The target is a carrier domain-containing protein from Streptomyces.

Target sequence: MKVSTQDQVAEVWRELLELDAVAVDQDFFELGGHSMLAVQVLYRLTEVTGVELALEDFFELGTIEEVAAELDRQRADRPAAELVFEGEL

Starting minibinder sequence: PSREELRDYARLFIETIRKLLERKNLERTIKAIDTLLADIEEILEIVGDEELERAYREVYEEYRRLKRRLQ

Here is the predicted structure of the unmutated complex.
């Protein structure tokens, strides 16, 4: 069973917004998100993906599909961090 | 959240607006900036911090100046 980055982000959206289903192209703030909840989303996404997304990037991206694509892009740019299981720089 | 935590959030949101304003994509980020501004204003009503109020006014005025250039 494979879990895509998009599936991971969608799960975080559903959990923190307390929704059963979300469209991957619907804006976080249109779904009822606000600025402090966005900070909680970023903490959760760092835990799940190992990639620390900047808050300003999150606000500019706004949707599950855009956030997932950016997390994949940043993960691909950090091969050394991907090989380390214990510490992150 | 404690008053100290609220101040930390306001600082973070003000800095986030500054970074968004430096981008050449303001039209796309208007909704995000409006949301951040509203949330900062709500925090400032609770904590009443002169330094943060001044910083808020600075980013608000810059945002309005740049937004006028879109129209």
């Amino acid at each position: 069973m494979k879990v895509s980055t998009q599936d991971q982000v969608a799960e975080v959206w559903r959990e923190l917004l307390e929704l059963d289903a979300v469209a991957v192209d619907q804006d976080f703030f249109e779904l009822g998100g606000h600025s402090m909840l966005a900070v909680q989303v970023l903490y959760r996404l760092t835990e799940v993906t190992g990639v620390e997304l900047a808050l300003e990037d999150f606000f500019e991206l706004g949707t599950i599909e855009e956030v997932a694509a950016e997390l994949d892009r940043q993960r691909a740019d950090r091969p050394a961090a991907e090989l380390v299981f214990e510490g992150e720089l | 959240p404690s008053r100290e935590e609220l101040r930390d959030y306001a600082r973070l949101f003000i800095e986030t607006i500054r970074k968004l304003l430096e981008r050449k994509n303001l039209e796309r980020t208007i909704k995000a900036i409006d949301t951040l501004l509203a949330d900062i204003e709500e925090i400032l009503e609770i904590v009443g911090d002169e330094e943060l109020e001044r910083a808020y006014r600075e980013v608000y005025e810059e945002y309005r100046r740049l937004k006028r250039r879109l129209q």

All structures and binding outcomes here are computed predictions rather than measurements.

## Trial 1

Q: What is the expected effect of binder mutations K19E/L20N relative to the starting design?

A: Binding is likely much impaired. In helix 1, binder K19 forms a salt bridge with target E56, whereas glutamate makes no lasting contact, plausibly because like charges repel. Binder N20 touches E56 as leucine does and adds a hydrogen bond, apparently too little to compensate.

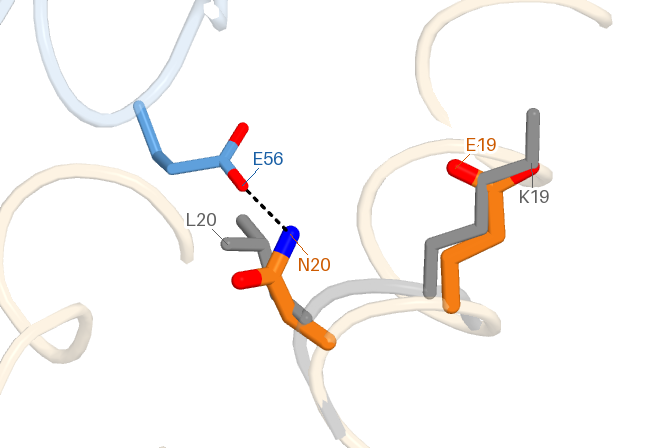
K19E/L20N near target E56, with the old binder overlaid on the new pose; old side chains are gray, new ones orange and target residues blue. Here and below, any dashes link polar atoms that lie close in one sampled model; the text counts only contacts that most of the models share.

## Trial 2

Q: Is F13L/L36K predicted to strengthen or weaken binding?

A: It is predicted to weaken it greatly. Binder F13 spans target S35, M36, V39 and L55, while leucine reaches only S35 and F59. In helix 2, binder K36 keeps target F59 and adds F29, but brings a charge to these nonpolar rings. Either mutation could be costly.

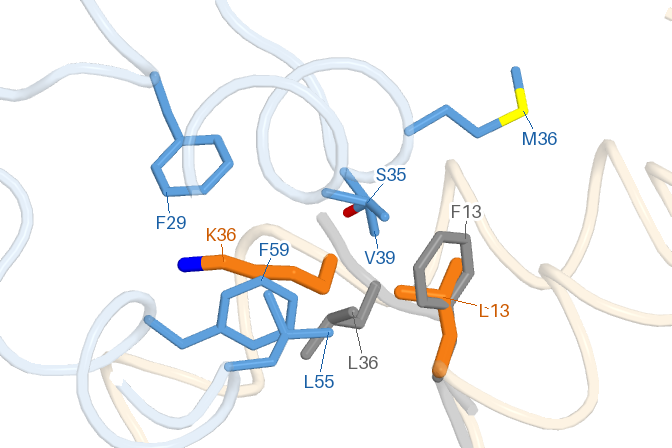
F13L/L36K with target F29, S35, M36, V39, L55 and F59.

## Trial 3

Q: Is complex formation favoured or disfavoured by L20M/R23Q/A32M?

A: It is strongly disfavoured in the prediction. Binder loop residue R23 forms salt bridges with target D57 and E60, which neutral glutamine cannot replace. Binder M20 gains target F59 and binder M32 gains target E60, but binder T29 and T35 lose their packing. Lost charge pairing and crowding are both possible causes.

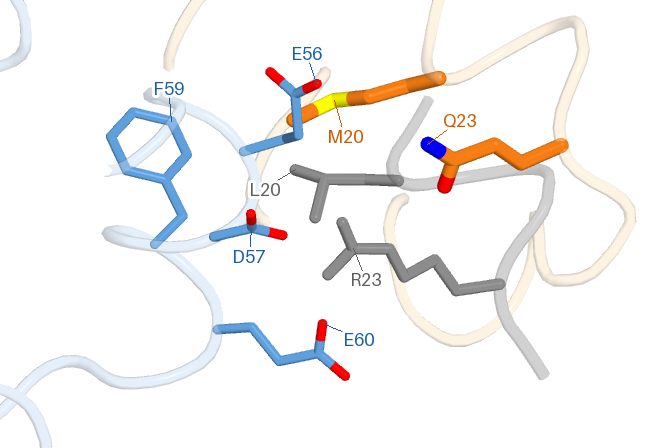
L20M/R23Q with target E56, D57, F59 and E60.

## Trial 4

Q: How is F13L/K19H expected to compare with the best design so far?

A: Binding is likely far poorer. Binder L13 retains only target S35, giving up the ring's hydrophobic partners. Binder H19 rests against target E56 without a salt bridge, as expected of a mostly uncharged side chain. New hydrogen bonds from binder Y9 to target S35 do not appear to offset these losses.

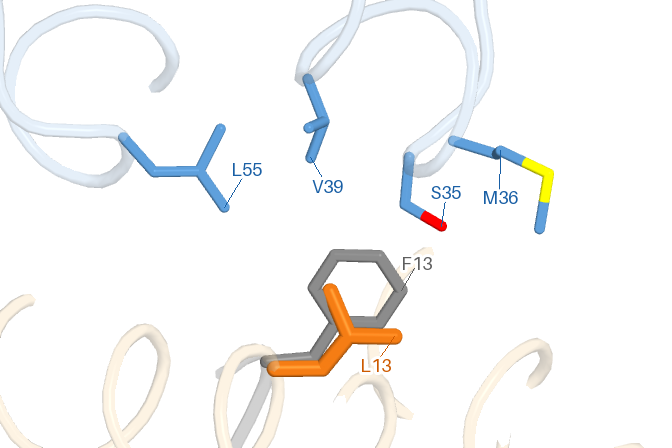
F13L with target S35, M36, V39 and L55.

## Trial 5

Q: Does L12I/K19E/R23A strengthen or weaken predicted binding?

A: Predicted binding weakens sharply. Binder I12 only grazes target L55, where leucine sits snugly. Binder E19 puts a negative charge beside target E56, and binder A23 loses the bridges to target D57 and E60. Together, these changes probably leave the binder poorly matched to this acidic stretch.

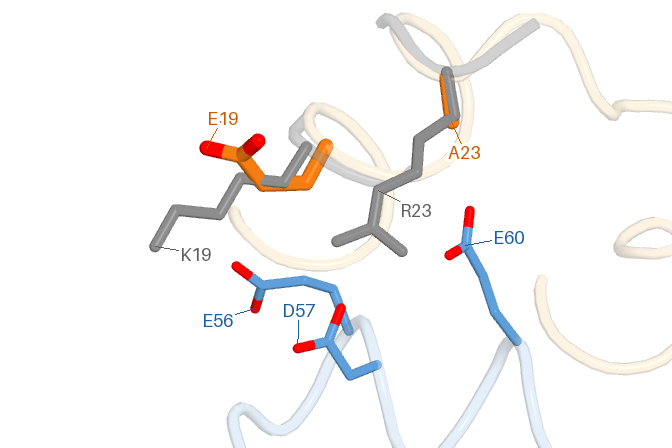
K19E/R23A with target E56, D57 and E60.

## Trial 6

Q: Does L12M/L20I/A32E favour or disfavour the complex?

A: The modelled complex is disfavoured. Binder M12 adds target V39 to its L55 contact, while binder I20 and E32 keep target E56 and F59, respectively. The bridge from binder K31 to target E30 disappears. A carboxylate beside a hydrophobic ring may be the problem, but the contacts do not settle it.

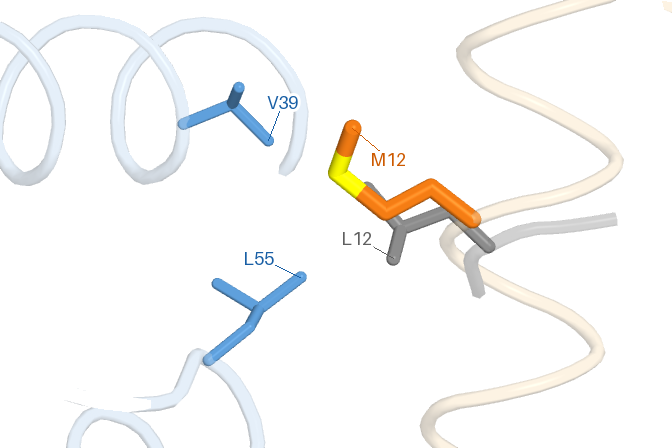
L12M with target V39 and L55.

## Trial 7

Q: What binding outcome is expected from R23Y/R28K?

A: It is likely comparable to the best design so far, which stays. Binder Y23 loses the bridges to target D57 and E60, but neighbouring binder K24 takes them over. Binder K28 preserves the bridge to target E66. This suggests that the acidic patch can accept positive charge from either loop position.

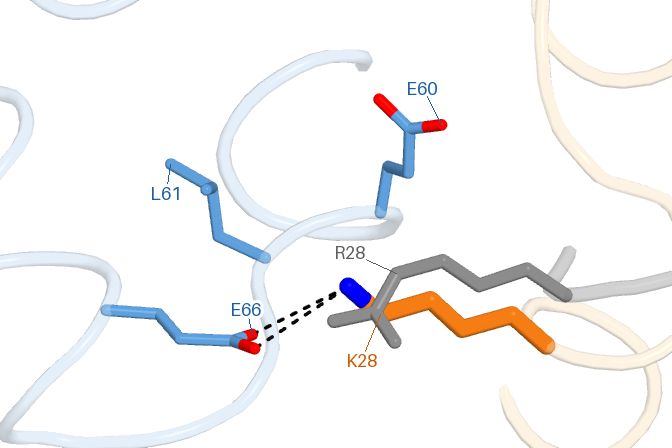
R28K with target E60, L61 and E66.

## Trial 8

Q: Is T35S/L36M predicted to strengthen or weaken binding?

A: It is predicted to strengthen it, and both mutations are carried forward. Binder S35 keeps threonine's contact with target F29 and adds hydrogen bonds to target S35, including its backbone. Binder M36 keeps target F59 and also reaches target S35.

Binder T16 and L20 now meet target F59 too, although binder D39 loses some contact with target S35. A smaller hydroxyl side chain beside a flexible hydrophobic one may let the helices settle better, but neither mutation is tested alone.

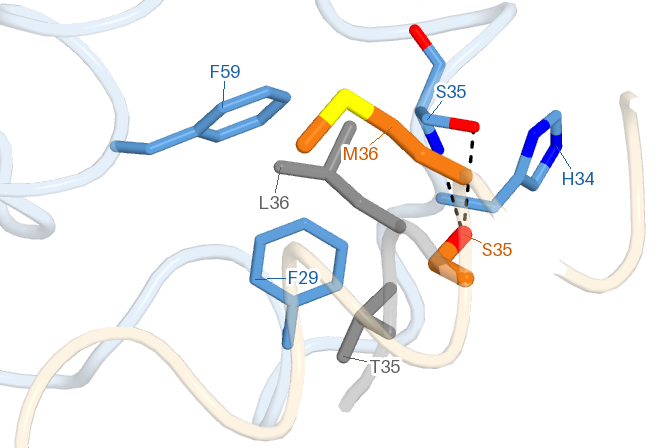
T35S/L36M with target F29, H34, S35 and F59.

## Trial 9

Q: Is complex formation favoured or disfavoured by T16N/R28N?

A: It is predicted to be disfavoured. Binder T16 nestles against target L55, E56 and F59; asparagine keeps L55 and hydrogen-bonds to the E56 backbone but loses F59. Short, neutral binder N28 gives up arginine's bonds to target E60 and E66. Both losses may contribute.

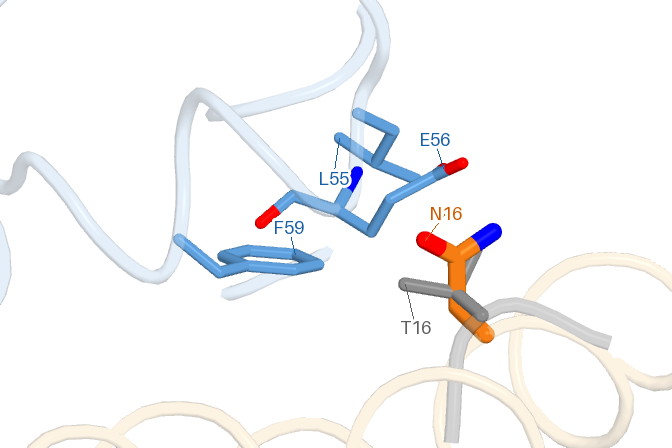
T16N with target L55, E56 and F59.

## Trial 10

Q: How is R28K/T29V/K31A expected to compare with the best design so far?

A: Binding is likely similar, and the mutations are not kept. Binder K28 and V29 still touch target E60, and binder A31 still touches target F29. The salt bridges to target E66 and E30 vanish, suggesting that they add little here.

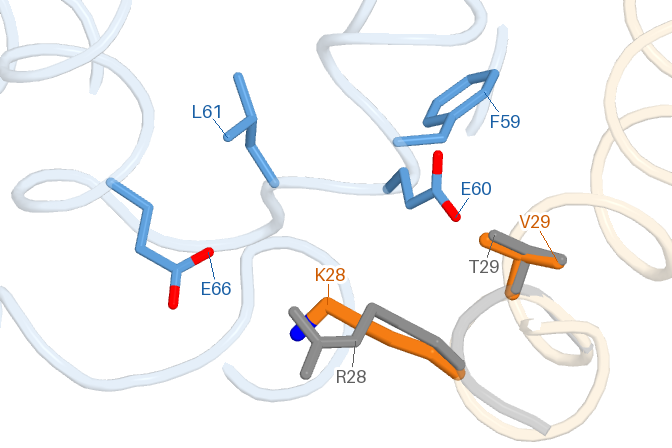
R28K/T29V with target F59, E60, L61 and E66.

## Trial 11

Q: Does P1M/L26V/I43F strengthen or weaken predicted binding?

A: Predicted binding strengthens, and all three mutations are carried forward. Binder I43 has no persistent partner, whereas the longer phenylalanine reaches target M36, whose sulfur-containing side chain suits an aromatic ring. Binder M1 merely brushes that methionine, and binder position 26 stays out of contact. The new ring is the likeliest explanation, though its effect is not isolated.

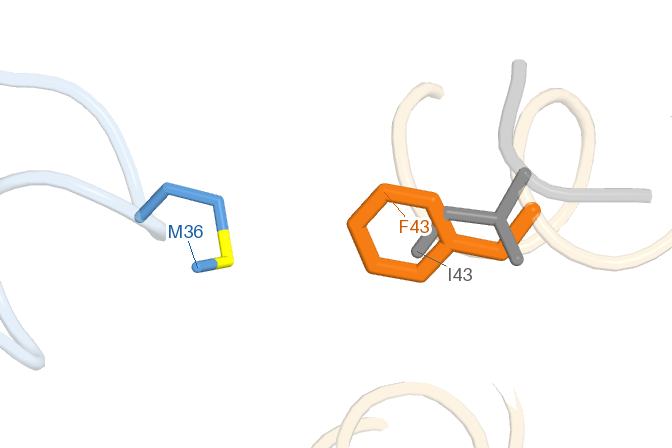
I43F with target M36.

## Trial 12

Q: Does T16I/R28H/F43V favour or disfavour the complex?

A: The computed complex is disfavoured. Binder V43 no longer reaches target M36, consistent with a useful role for the ring. However, binder H28 also trades target L61 and E66 for E60, and binder I16 keeps threonine's partners while adding bulk, so the cost may be shared.

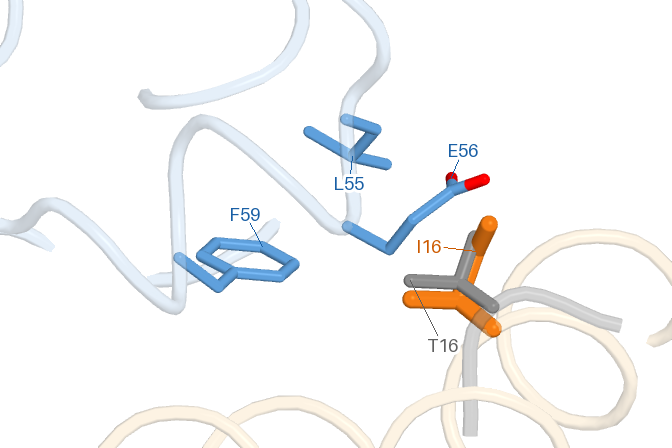
T16I with target L55, E56 and F59.

## Trial 13

Q: What binding outcome is expected from R28K/K31A/D39T?

A: It is likely comparable, so the best design so far stays. Binder K28 hydrogen-bonds to the backbone of target E60 and L61 but loses the E66 bridge, and binder A31 keeps target F29. Like aspartate, binder T39 hydrogen-bonds to target S35, suggesting that no charge is needed there; it also touches target M36.

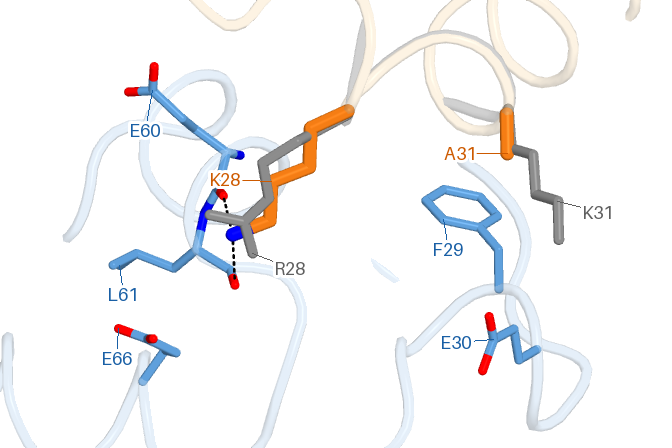
R28K/K31A with target F29, E30, E60, L61 and E66.

## Trial 14

Q: Is R28K/K31A alone predicted to strengthen or weaken binding?

A: Neither; predicted binding stays about the same, and the pair is not kept. Binder K28 retains the bridge to target E66 this time, and binder A31 still meets target F29. Comparison with trial 13 suggests that D39T makes little difference.

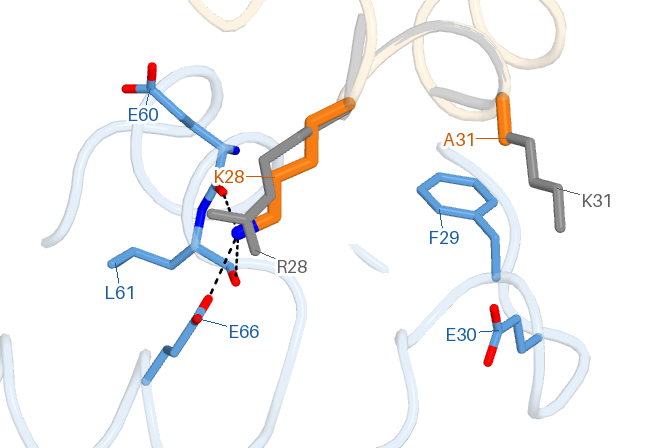
R28K/K31A with target F29, E30, E60, L61 and E66.

## Trial 15

Q: Is complex formation favoured or disfavoured by F13Y/L20F/N25H?

A: It is predicted to be heavily disfavoured. Binder Y13 keeps phenylalanine's partners, binder F20 adds target E60, and binder H25 hydrogen-bonds to E60 where asparagine simply touches it. Yet binder T16, T29 and M36 each lose some packing. Added bulk or a poorly accommodated tyrosine hydroxyl may disturb the fit, though the contacts leave the cause unclear.

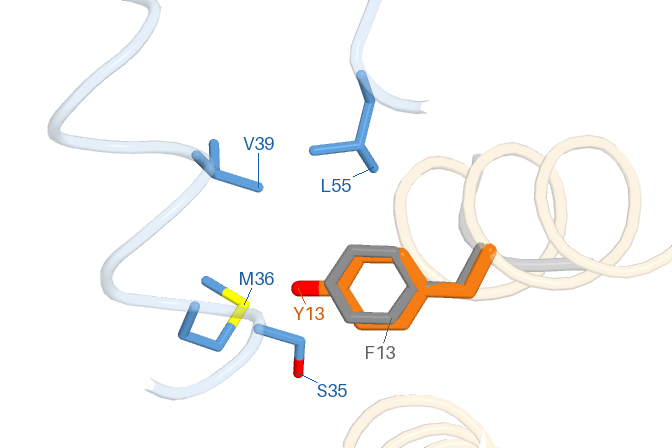
F13Y with target S35, M36, V39 and L55.

## Trial 16

Q: How is L20Y/R23H/F43W expected to compare with the best design so far?

A: Binding is likely much impaired. Binder H23 loses the bridges to target D57 and E60, and no neighbour steps in as in trial 7. Binder Y20 gains target E60 and a hydrogen bond to the E56 backbone, while binder W43 keeps target M36. Binder T16 and T29 lose target F59, perhaps because larger rings shift the helices.

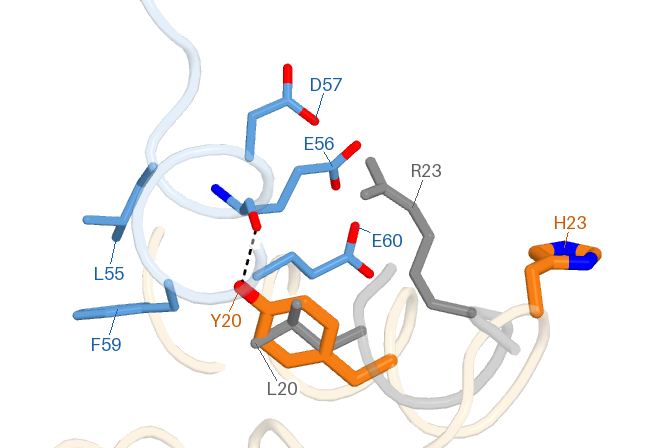
L20Y/R23H with target L55, E56, D57, F59 and E60.

## Trial 17

Q: Does T16F/R28L/A32F strengthen or weaken predicted binding?

A: Predicted binding weakens greatly. The binder cannot be placed reliably, so its new contacts are unknown. Beforehand, small binder residues T16 and A32 both lie against target F59, and phenylalanines may simply not fit. Leucine also cannot reproduce the bridge from binder R28 to target E66.

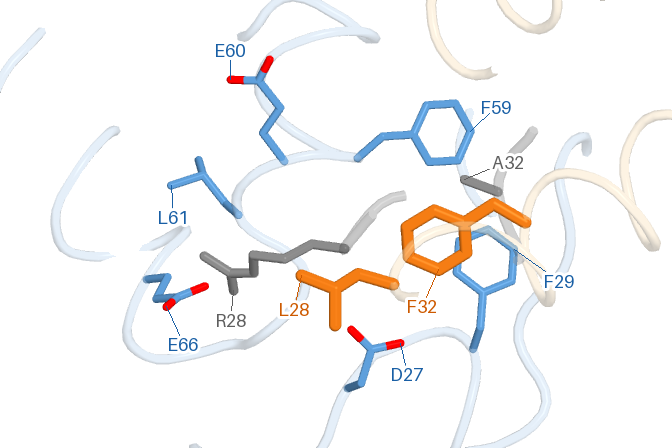
R28L/A32F with target D27, F29, F59, E60, L61 and E66.

## Trial 18

Q: Does F13L/T16H favour or disfavour the complex?

A: The modelled complex is strongly disfavoured. Binder L13 holds none of the ring's contacts, and binder H16 hydrogen-bonds to target E56 but loses F59. Binder Y9 and L12 also lose packing, and binder K19 its salt bridge, suggesting that much of helix 1 loosens.

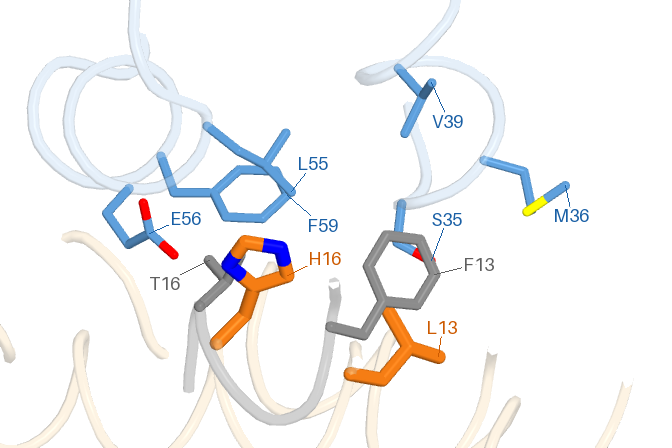
F13L/T16H with target S35, M36, V39, L55, E56 and F59.

## Trial 19

Q: What binding outcome is expected from A38S/L66Q?

A: It is likely comparable to the best design so far, which stays. Neither binder position 38 in helix 2 nor 66 in helix 3 engages the target before or after, which probably explains the result. Binder N25 loses its packing against target E60 at no evident cost.

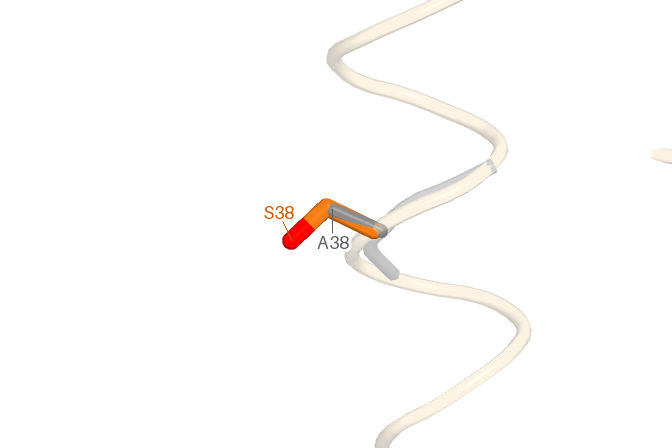
A38S, with no target residue near enough to draw.

## The final design

The overall best design comes from trial 11 and carries P1M/L26V/T35S/L36M/I43F. It is predicted to bind far better than the starting design, with a confidently modelled interface.

Final sequence: MSREELRDYARLFIETIRKLLERKNVERTIKAIDSMLADIEEFLEIVGDEELERAYREVYEEYRRLKRRLQ

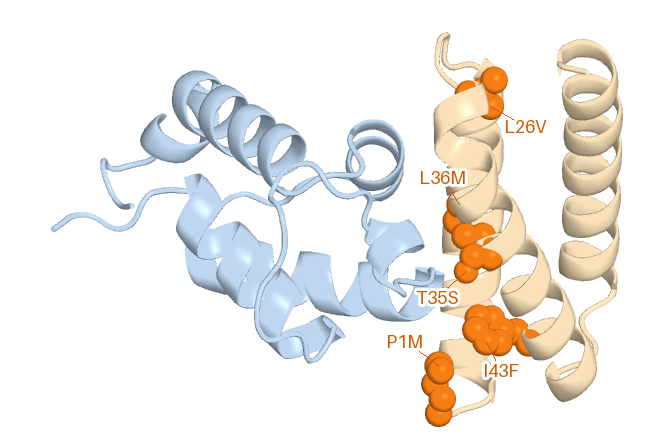
The final complex, with the target pale blue, the binder pale orange and side chains that differ from the start as orange spheres.

## What this target wants

The predictions favour hydrophobic cover for target M36, V39, L55 and F59, supplied in helix 1 by binder Y9, L12, F13, T16 and L20. Phenylalanine at 13, compact threonine at 16 and leucine at 20 look worth preserving: every replacement accompanies weaker predicted binding, although always alongside other mutations.

In helix 2, they favour small binder A32 against target F29 and F59, hydrogen-bonding binder S35 together with flexible binder M36 near target S35, and aromatic binder F43 against target M36. Binder position 39 accepts aspartate or threonine as a hydrogen-bond partner.

They also favour positive charge facing target E56, D57 and E60, from binder K19 and R23, with K24 a possible substitute for the latter. Salt bridges to target E30 and E66 appear dispensable.

The predictions argue against leaving that central acidic stretch unpaired, placing charges at binder positions 32 or 36, or putting large rings at 16, 20 or 32. A new contact is not enough if the surrounding packing suffers.